Interviewer: A phenylalanine sits beside a glutamate on a helix of our target, a phage head-tail adapter protein from an unclassified Sphingobium.

The target sequence is MSFEPDELDAIHAEFAEPITYTGAGLTAEPITAIPSETDAGAFLGPGKTAKRMTFEIRIVDLPGRPRKGDRIVHETGNWTVIEPDRHRSIDAWILTVEESAP

The starting 77-residue minibinder is SNELEDKLERFARVLEFTEVSEELKRETKAQMEKLARTGDIEELERFLRKNFKDASEKDQYFVDIMIRVLKRELANQ

In silico complex, binder last:
């Protein structure tokens, strides 16, 4: 079951933060995304607690399909998309990212 | 903190879009106020997982986003 569009817009308005997106037909475009941390386990490197970031972006805000290698700039750093997942019930892409060089 | 309280006020507004009972909405707001006083996100998560487990997919997404956003905010304190 999906939300009504105005409900999804209200959730996005309350929790989304500014980002710059490159990919899916955009070039360094200011849009908004809901950032989240997820646990990824300890296998990501020696001496590091592994956390993954995700960015939730409304489907309507991207003119094309996000792909591995797309870039996100957020106040937390520079990020590269490693796995795009489409979630139709919330009309959003949930993008798993890894930290990248500027 | 001001950022945690701001996030909680935003969640209180979004909570009104859920389909759960008015009693559960009041209880959830009380648990969010308790989180602001105690910082005990684990207690809030247990409350939400228990009381929303049979809720619609929509209301469960609300719970998931609340927990994730609040955990991130507390980690940044």
């Amino acid at each position: 079951m999906s939300f009504e569009p105005d409900e999804l817009d209200a959730i996005h308005a309350e929790f989304a933060e500014p980002i710059t997106y490159t990919g899916a037909g955009l070039t360094a475009e200011p849009i908004t995304a809901i950032p989240s941390e997820t646990d990824a386990g300890a296998f990501l490197g020696p001496g590091k607690t592994a956390k993954r970031m995700t960015f939730e972006i409304r489907i309507v805000d991207l003119p094309g399909r996000p792909r591995k290698g797309d870039r996100i700039v957020h106040e937390t750093g520079n990020w590269t998309v490693i796995e795009p997942d489409r979630h139709r019930s919330i009309d959003a892409w949930i993008l798993t990212v890894e930290e990248s060089a500027p | 903190s001001n950022e945690l309280e701001d996030k909680l006020e935003r969640f209180a507004r979004v909570l009104e879009f859920t389909e759960v009972s008015e009693e559960l909405k009041r209880e959830t707001k009380a648990q969010m106020e308790k989180l602001a006083r105690t910082g005990d996100i684990e207690e809030l998560e247990r409350f939400l997982r228990k009381n929303f487990k049979d809720a619609s997919e929509k209301d469960q997404y609300f719970v998931d986003i609340m927990i994730r956003v609040l955990k991130r905010e507390l980690a940044n304190q």

How do they meet?

Designer: Binder helix 1 lies against that pair, target Phe15 and Glu14, while helix 4 stretches from target Phe3 to Pro35. All structures and binding effects here are computed and would need experimental confirmation. Each mutant alters the baseline, the best binder so far.

Interviewer: Does the mutant with Val14 to Thr, Met32 to Leu and Arg72 to Phe lose affinity?

Designer: No, it gains predicted affinity and becomes the baseline. On helix 4, Arg72 pairs with target Glu17 and touches Pro35; Phe72 instead nestles among target Pro35, Ser36, Met53, Phe55, His74, Thr76 and Trp79, a largely nonpolar pocket suited to a ring. The binder shifts, and its Lys7 takes over Glu17. Thr14, on helix 1, touches less than valine, and position 32, on helix 2, stays clear. The ring plausibly helps, but isn't tested alone.

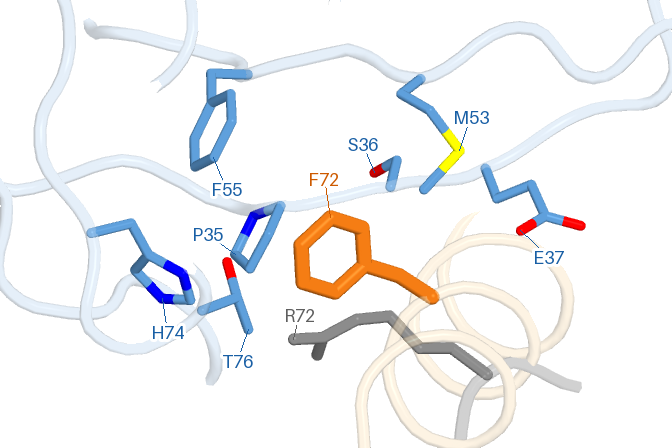
Arg72 to Phe near target Pro35, Met53 and Phe55, with the old side chain gray, the new orange and target residues blue. These views use one predicted model apiece and draw its polar contacts as dashes; the text goes by what most predictions agree on, which may be fewer bonds.

Interviewer: Does Lys29 to Arg lose or gain affinity?

Designer: Neither, by prediction, so the baseline stands. Both side chains are positive, and neither holds the target from helix 2.

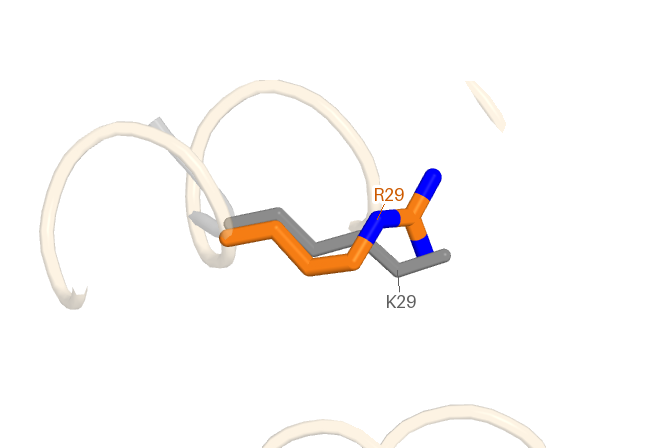
Lys29 to Arg, with no target residue close enough to draw.

Interviewer: With Glu57 to Tyr, Phe72 to Leu and Ala75 to Pro, is the binder weaker or stronger?

Designer: Far weaker, the predictions say, and we drop it. No reliable placement emerges. These helix 4 substitutions remove the glutamate hydrogen-bonded to target Met1's backbone and the pocket ring, and put a helix-breaking proline near target Glu37. Any could be responsible.

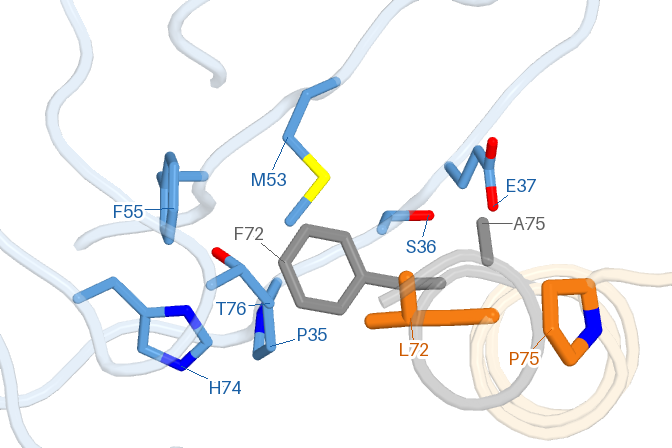
Phe72 to Leu and Ala75 to Pro near target Pro35, Glu37 and Met53.

Interviewer: Do Phe11 to Gln and Phe72 to Leu make a weaker binder?

Designer: Yes, much weaker as modelled, so neither stays. The complex is again uncertain. Phe11, on helix 1, normally rests against target Phe15, so both helices lose an aromatic contact.

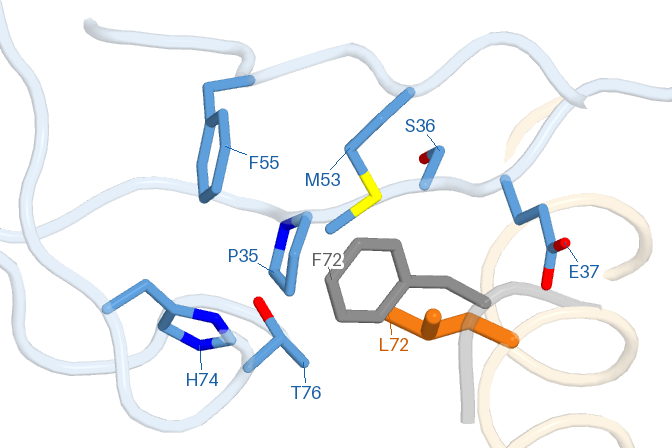
Phe72 to Leu near target Pro35, Met53 and Phe55.

Interviewer: Is Lys58 to Arg predicted to bind more strongly?

Designer: No, it appears comparable, and lysine stays. From helix 4, either residue touches target Phe3 and forms a salt bridge with target Glu7.

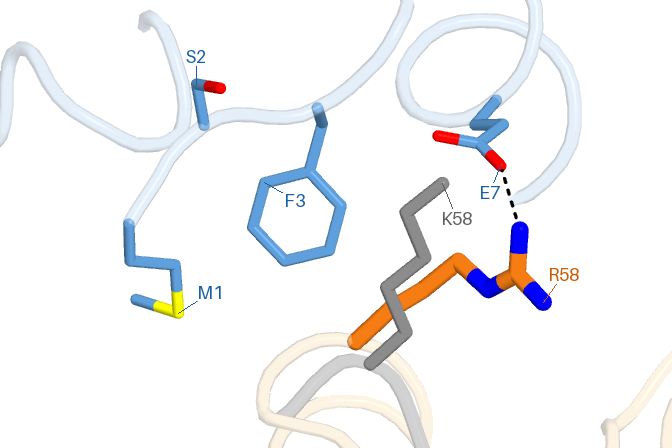
Lys58 to Arg near target Phe3 and Glu7.

Interviewer: Do Glu3 to Asp and Ile65 to Leu cost affinity?

Designer: No, predicted affinity rises greatly, giving a new baseline. Loop residue 3 stays negative near target Glu75. On helix 4, Ile65 only grazes target Ile11 and Phe15, whereas Leu65 settles against target Ile34. Binder Arg10 also gains a hydrogen bond to target Glu14's backbone. Leucine may fit this greasy surface better, though the substitutions aren't separated.

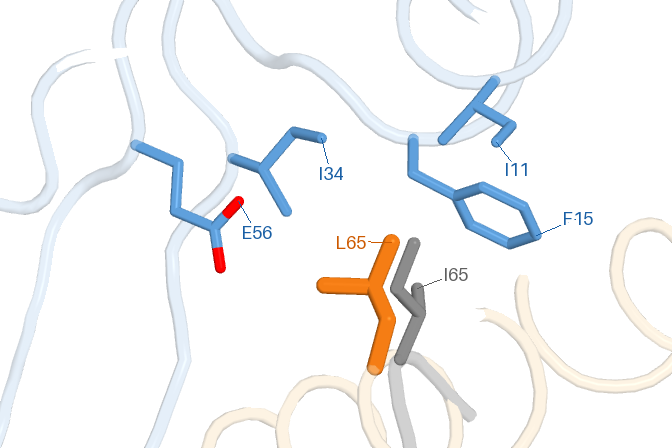
Ile65 to Leu near target Ile11, Phe15 and Ile34.

Interviewer: Does Glu73 to Gln lose or gain affinity?

Designer: It gains computed affinity and is carried forward. Glu73, on helix 4, sits near the like charge of target Glu17. Neutral glutamine merely brushes it, so relief of repulsion is the likely reason.

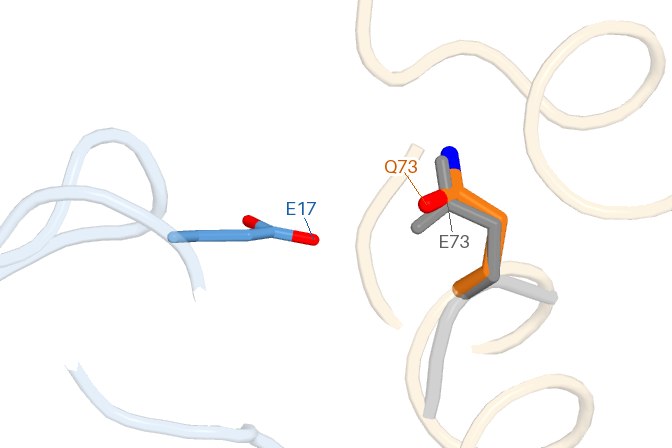
Glu73 to Gln near target Glu17.

Interviewer: Is the mutant with Glu9 to Lys and Phe17 to Leu a weaker or stronger partner?

Designer: Apparently neither in the prediction, so the baseline holds. These helix 1 positions have no lasting target contact before or after.

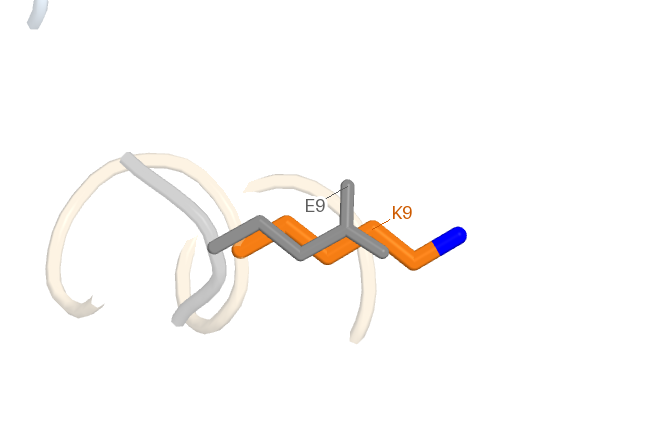
Glu9 to Lys, with no target residue close enough to draw.

Interviewer: Does Lys7 to His weaken binding?

Designer: Yes, by prediction, and lysine stays. This helix 1 residue trades its salt bridge with target Glu17 for contact with Phe15, and binder Arg10 loses its bridge to target Glu14. Shorter, mostly uncharged histidine probably serves this acidic patch poorly.

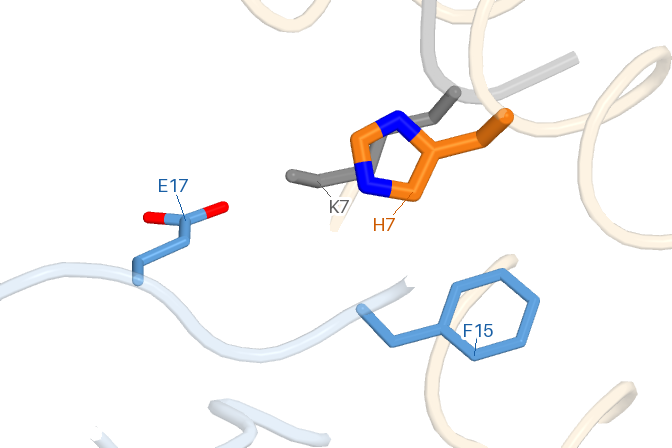
Lys7 to His near target Phe15 and Glu17.

Interviewer: Is Leu8 to Val expected to bind more strongly?

Designer: No, about equally, so we keep leucine. Neither residue engages the target from helix 1.

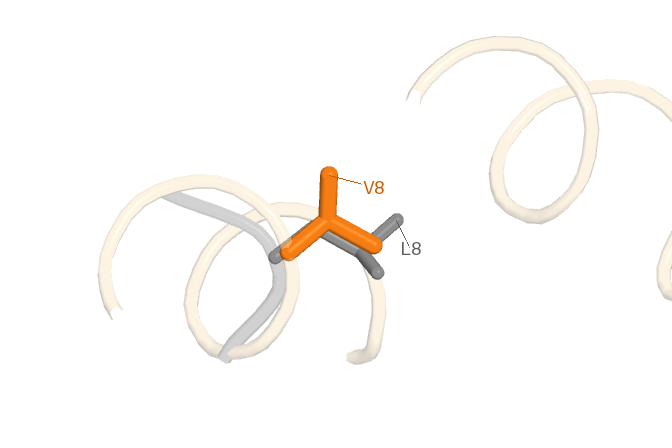
Leu8 to Val, with no target residue close enough to draw.

Interviewer: Does the mutant with Arg10 to Lys and Leu35 to Phe lose affinity?

Designer: No, predicted affinity is preserved, and the baseline is unchanged. On helix 1, Lys10 replaces arginine's salt bridge to target Glu14 with a hydrogen bond to its backbone, perhaps a fair exchange, and still touches Phe15. Position 35, on helix 2, stays outside the interface.

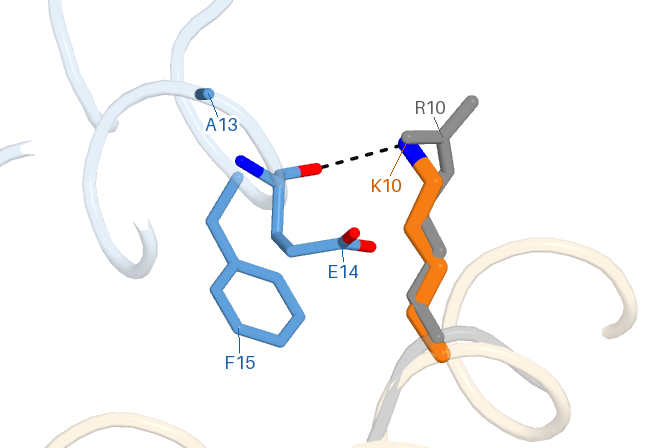
Arg10 to Lys near target Glu14 and Phe15.

Interviewer: Do Leu8 to Val and Phe62 to Trp lose or gain affinity?

Designer: They lose modelled affinity and are discarded. Neither position holds the target, but Val8 alone is neutral, which implicates Trp62 on helix 4. Its bulk may disturb that helix, since binder Arg68 loses its hydrogen bond to target Ser36.

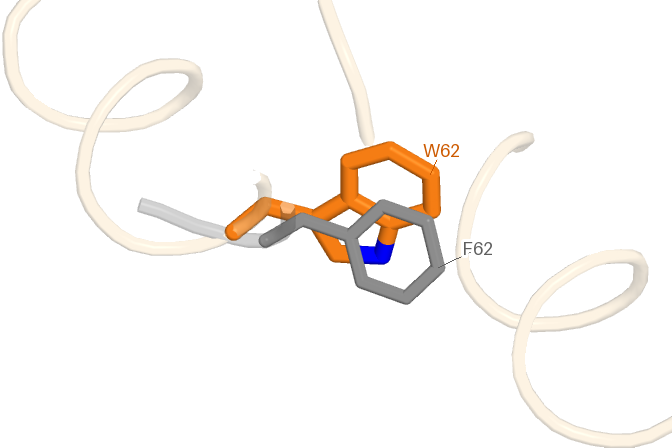
Phe62 to Trp, with no target residue close enough to draw.

Interviewer: With Phe11 to Lys and Phe72 to Tyr, is the binder weaker or stronger?

Designer: Weaker, it is predicted, so both phenylalanines stay. Lys11 still touches target Phe15, but without a ring. Tyr72 hydrogen-bonds to target Glu17 while losing Phe55 and Trp79. Either added polarity could be the problem.

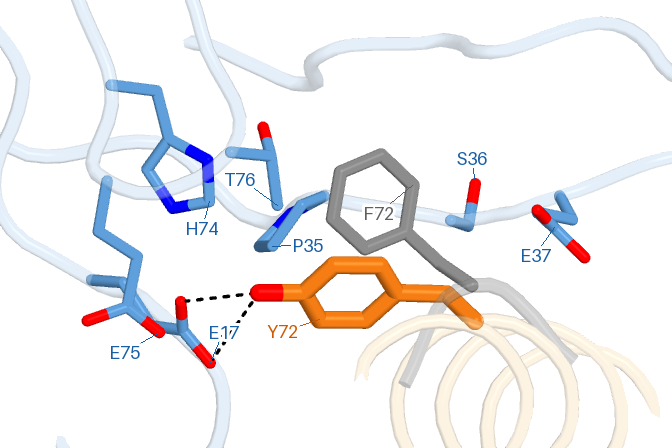
Phe72 to Tyr near target Glu17, Pro35 and His74.

Interviewer: Do Arg10 to Tyr and Arg68 to Lys make a weaker binder?

Designer: Yes, far weaker in the calculations, and both are rejected. Tyr10 touches target Glu14 but cannot form a salt bridge. On helix 4, Arg68 runs along target Ser36, Glu37 and Thr38, hydrogen-bonding to Ser36 and, backbone to backbone, to Glu37; lysine merely touches Ser36. Binder Lys7 and Arg13 lose their bridges too, so the damage looks shared.

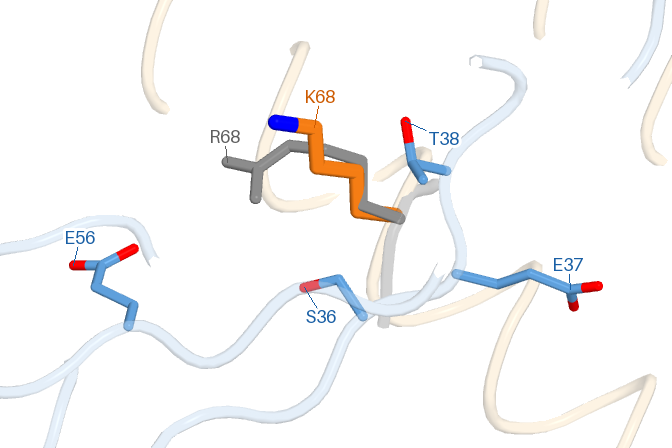
Arg68 to Lys near target Ser36, Glu37 and Thr38.

Interviewer: Are Arg68 to Gln and Phe72 to Val predicted to strengthen binding?

Designer: No, they appear to weaken it greatly, so the baseline remains. Gln68 keeps the backbone pairing but loses the hydrogen bond to target Ser36. Val72 retains target Pro35 and Met53 yet misses Phe55, His74, Thr76 and Trp79, probably leaving the pocket underfilled.

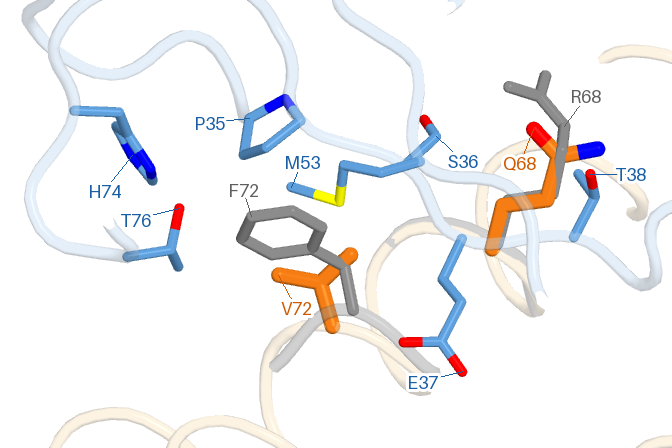
Phe72 to Val and Arg68 to Gln near target Pro35, Ser36 and Met53.

Interviewer: Does the mutant with Arg10 to Lys, Phe17 to Leu and Val20 to Pro lose affinity?

Designer: Yes, predicted affinity falls, and we leave it. Lys10 again bonds to target Glu14's backbone, while positions 17 and 20 stay clear. Contacts explain little; proline may strain the loop after helix 1.

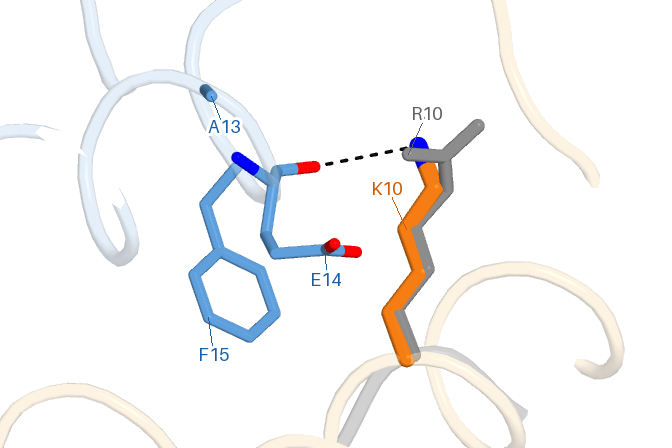
Arg10 to Lys near target Ala13, Glu14 and Phe15.

Interviewer: Do Glu9 to Lys, Arg10 to Lys and Phe17 to Leu lose or gain affinity?

Designer: Neither, as computed, so nothing is adopted. Only Lys10 holds the target, at Glu14 and Phe15. Since Lys10 and Leu17 are tolerated together here, suspicion for the previous loss falls on Pro20.

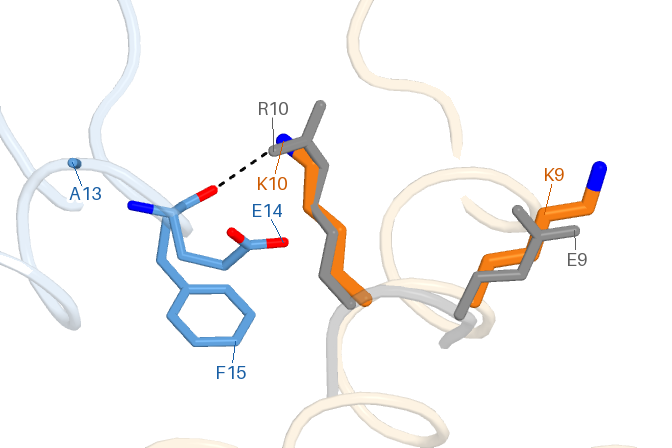
Arg10 to Lys and Glu9 to Lys, with target Glu14 and Phe15.

Interviewer: Is the mutant with Asp59 to Ala and Phe72 to Leu a weaker or stronger partner?

Designer: Much weaker by prediction, so it is set aside. Position 59, on helix 4, has no stable target contact either way. Leu72, like valine, misses target Phe55, His74, Thr76 and Trp79, making the lost ring the likelier cause.

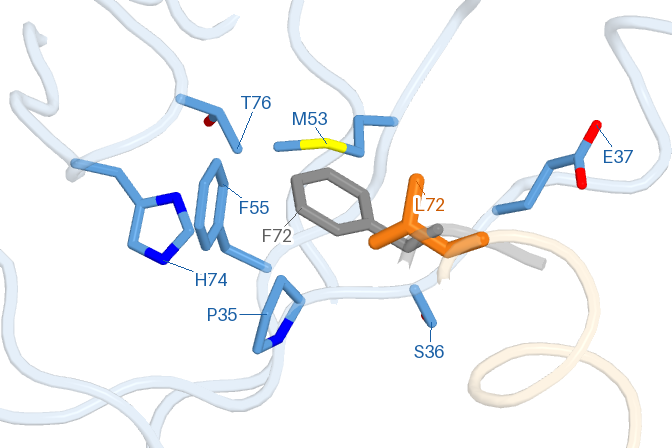
Phe72 to Leu near target Met53, Phe55 and His74.

Interviewer: Which design is best overall?

Designer: The one carrying Glu3 to Asp, Val14 to Thr, Met32 to Leu, Ile65 to Leu, Arg72 to Phe and Glu73 to Gln. It is predicted to bind far better than the start, with a confidently modelled interface.

Its sequence is SNDLEDKLERFARTLEFTEVSEELKRETKAQLEKLARTGDIEELERFLRKNFKDASEKDQYFVDLMIRVLKFQLANQ

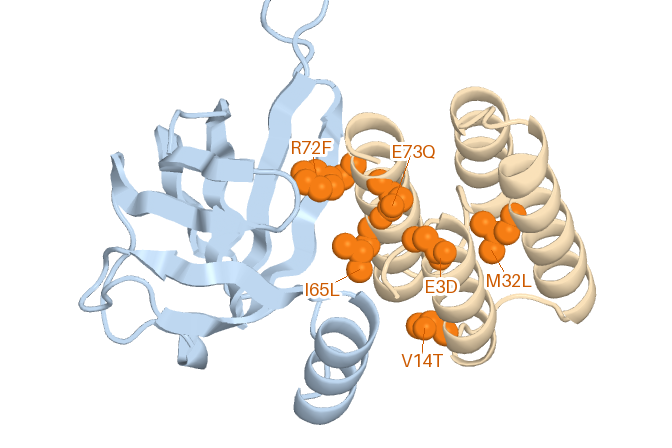
The final complex, with the target pale blue, the binder pale orange and side chains that differ from the start as orange spheres.

Interviewer: What does this target want from a binder?

Designer: The predictions favor phenylalanine at binder position 72, filling the pocket around target Met53, Phe55 and Trp79, although every replacement comes with other substitutions. They also favor Arg68 along target Ser36 to Thr38, with Phe11 and Leu65 against target Phe15. Binder Glu57 and Tyr61 hold the target's N-terminal end.

The acidic surroundings suit positive side chains: binder Lys7 for target Glu17, Arg13 and arginine or lysine at 10 for Glu14, and either of those at 58 for Glu7. The predictions argue against a negative charge at binder position 73, a smaller or more polar residue at 72 and, more tentatively, tryptophan at 62 or proline at 20.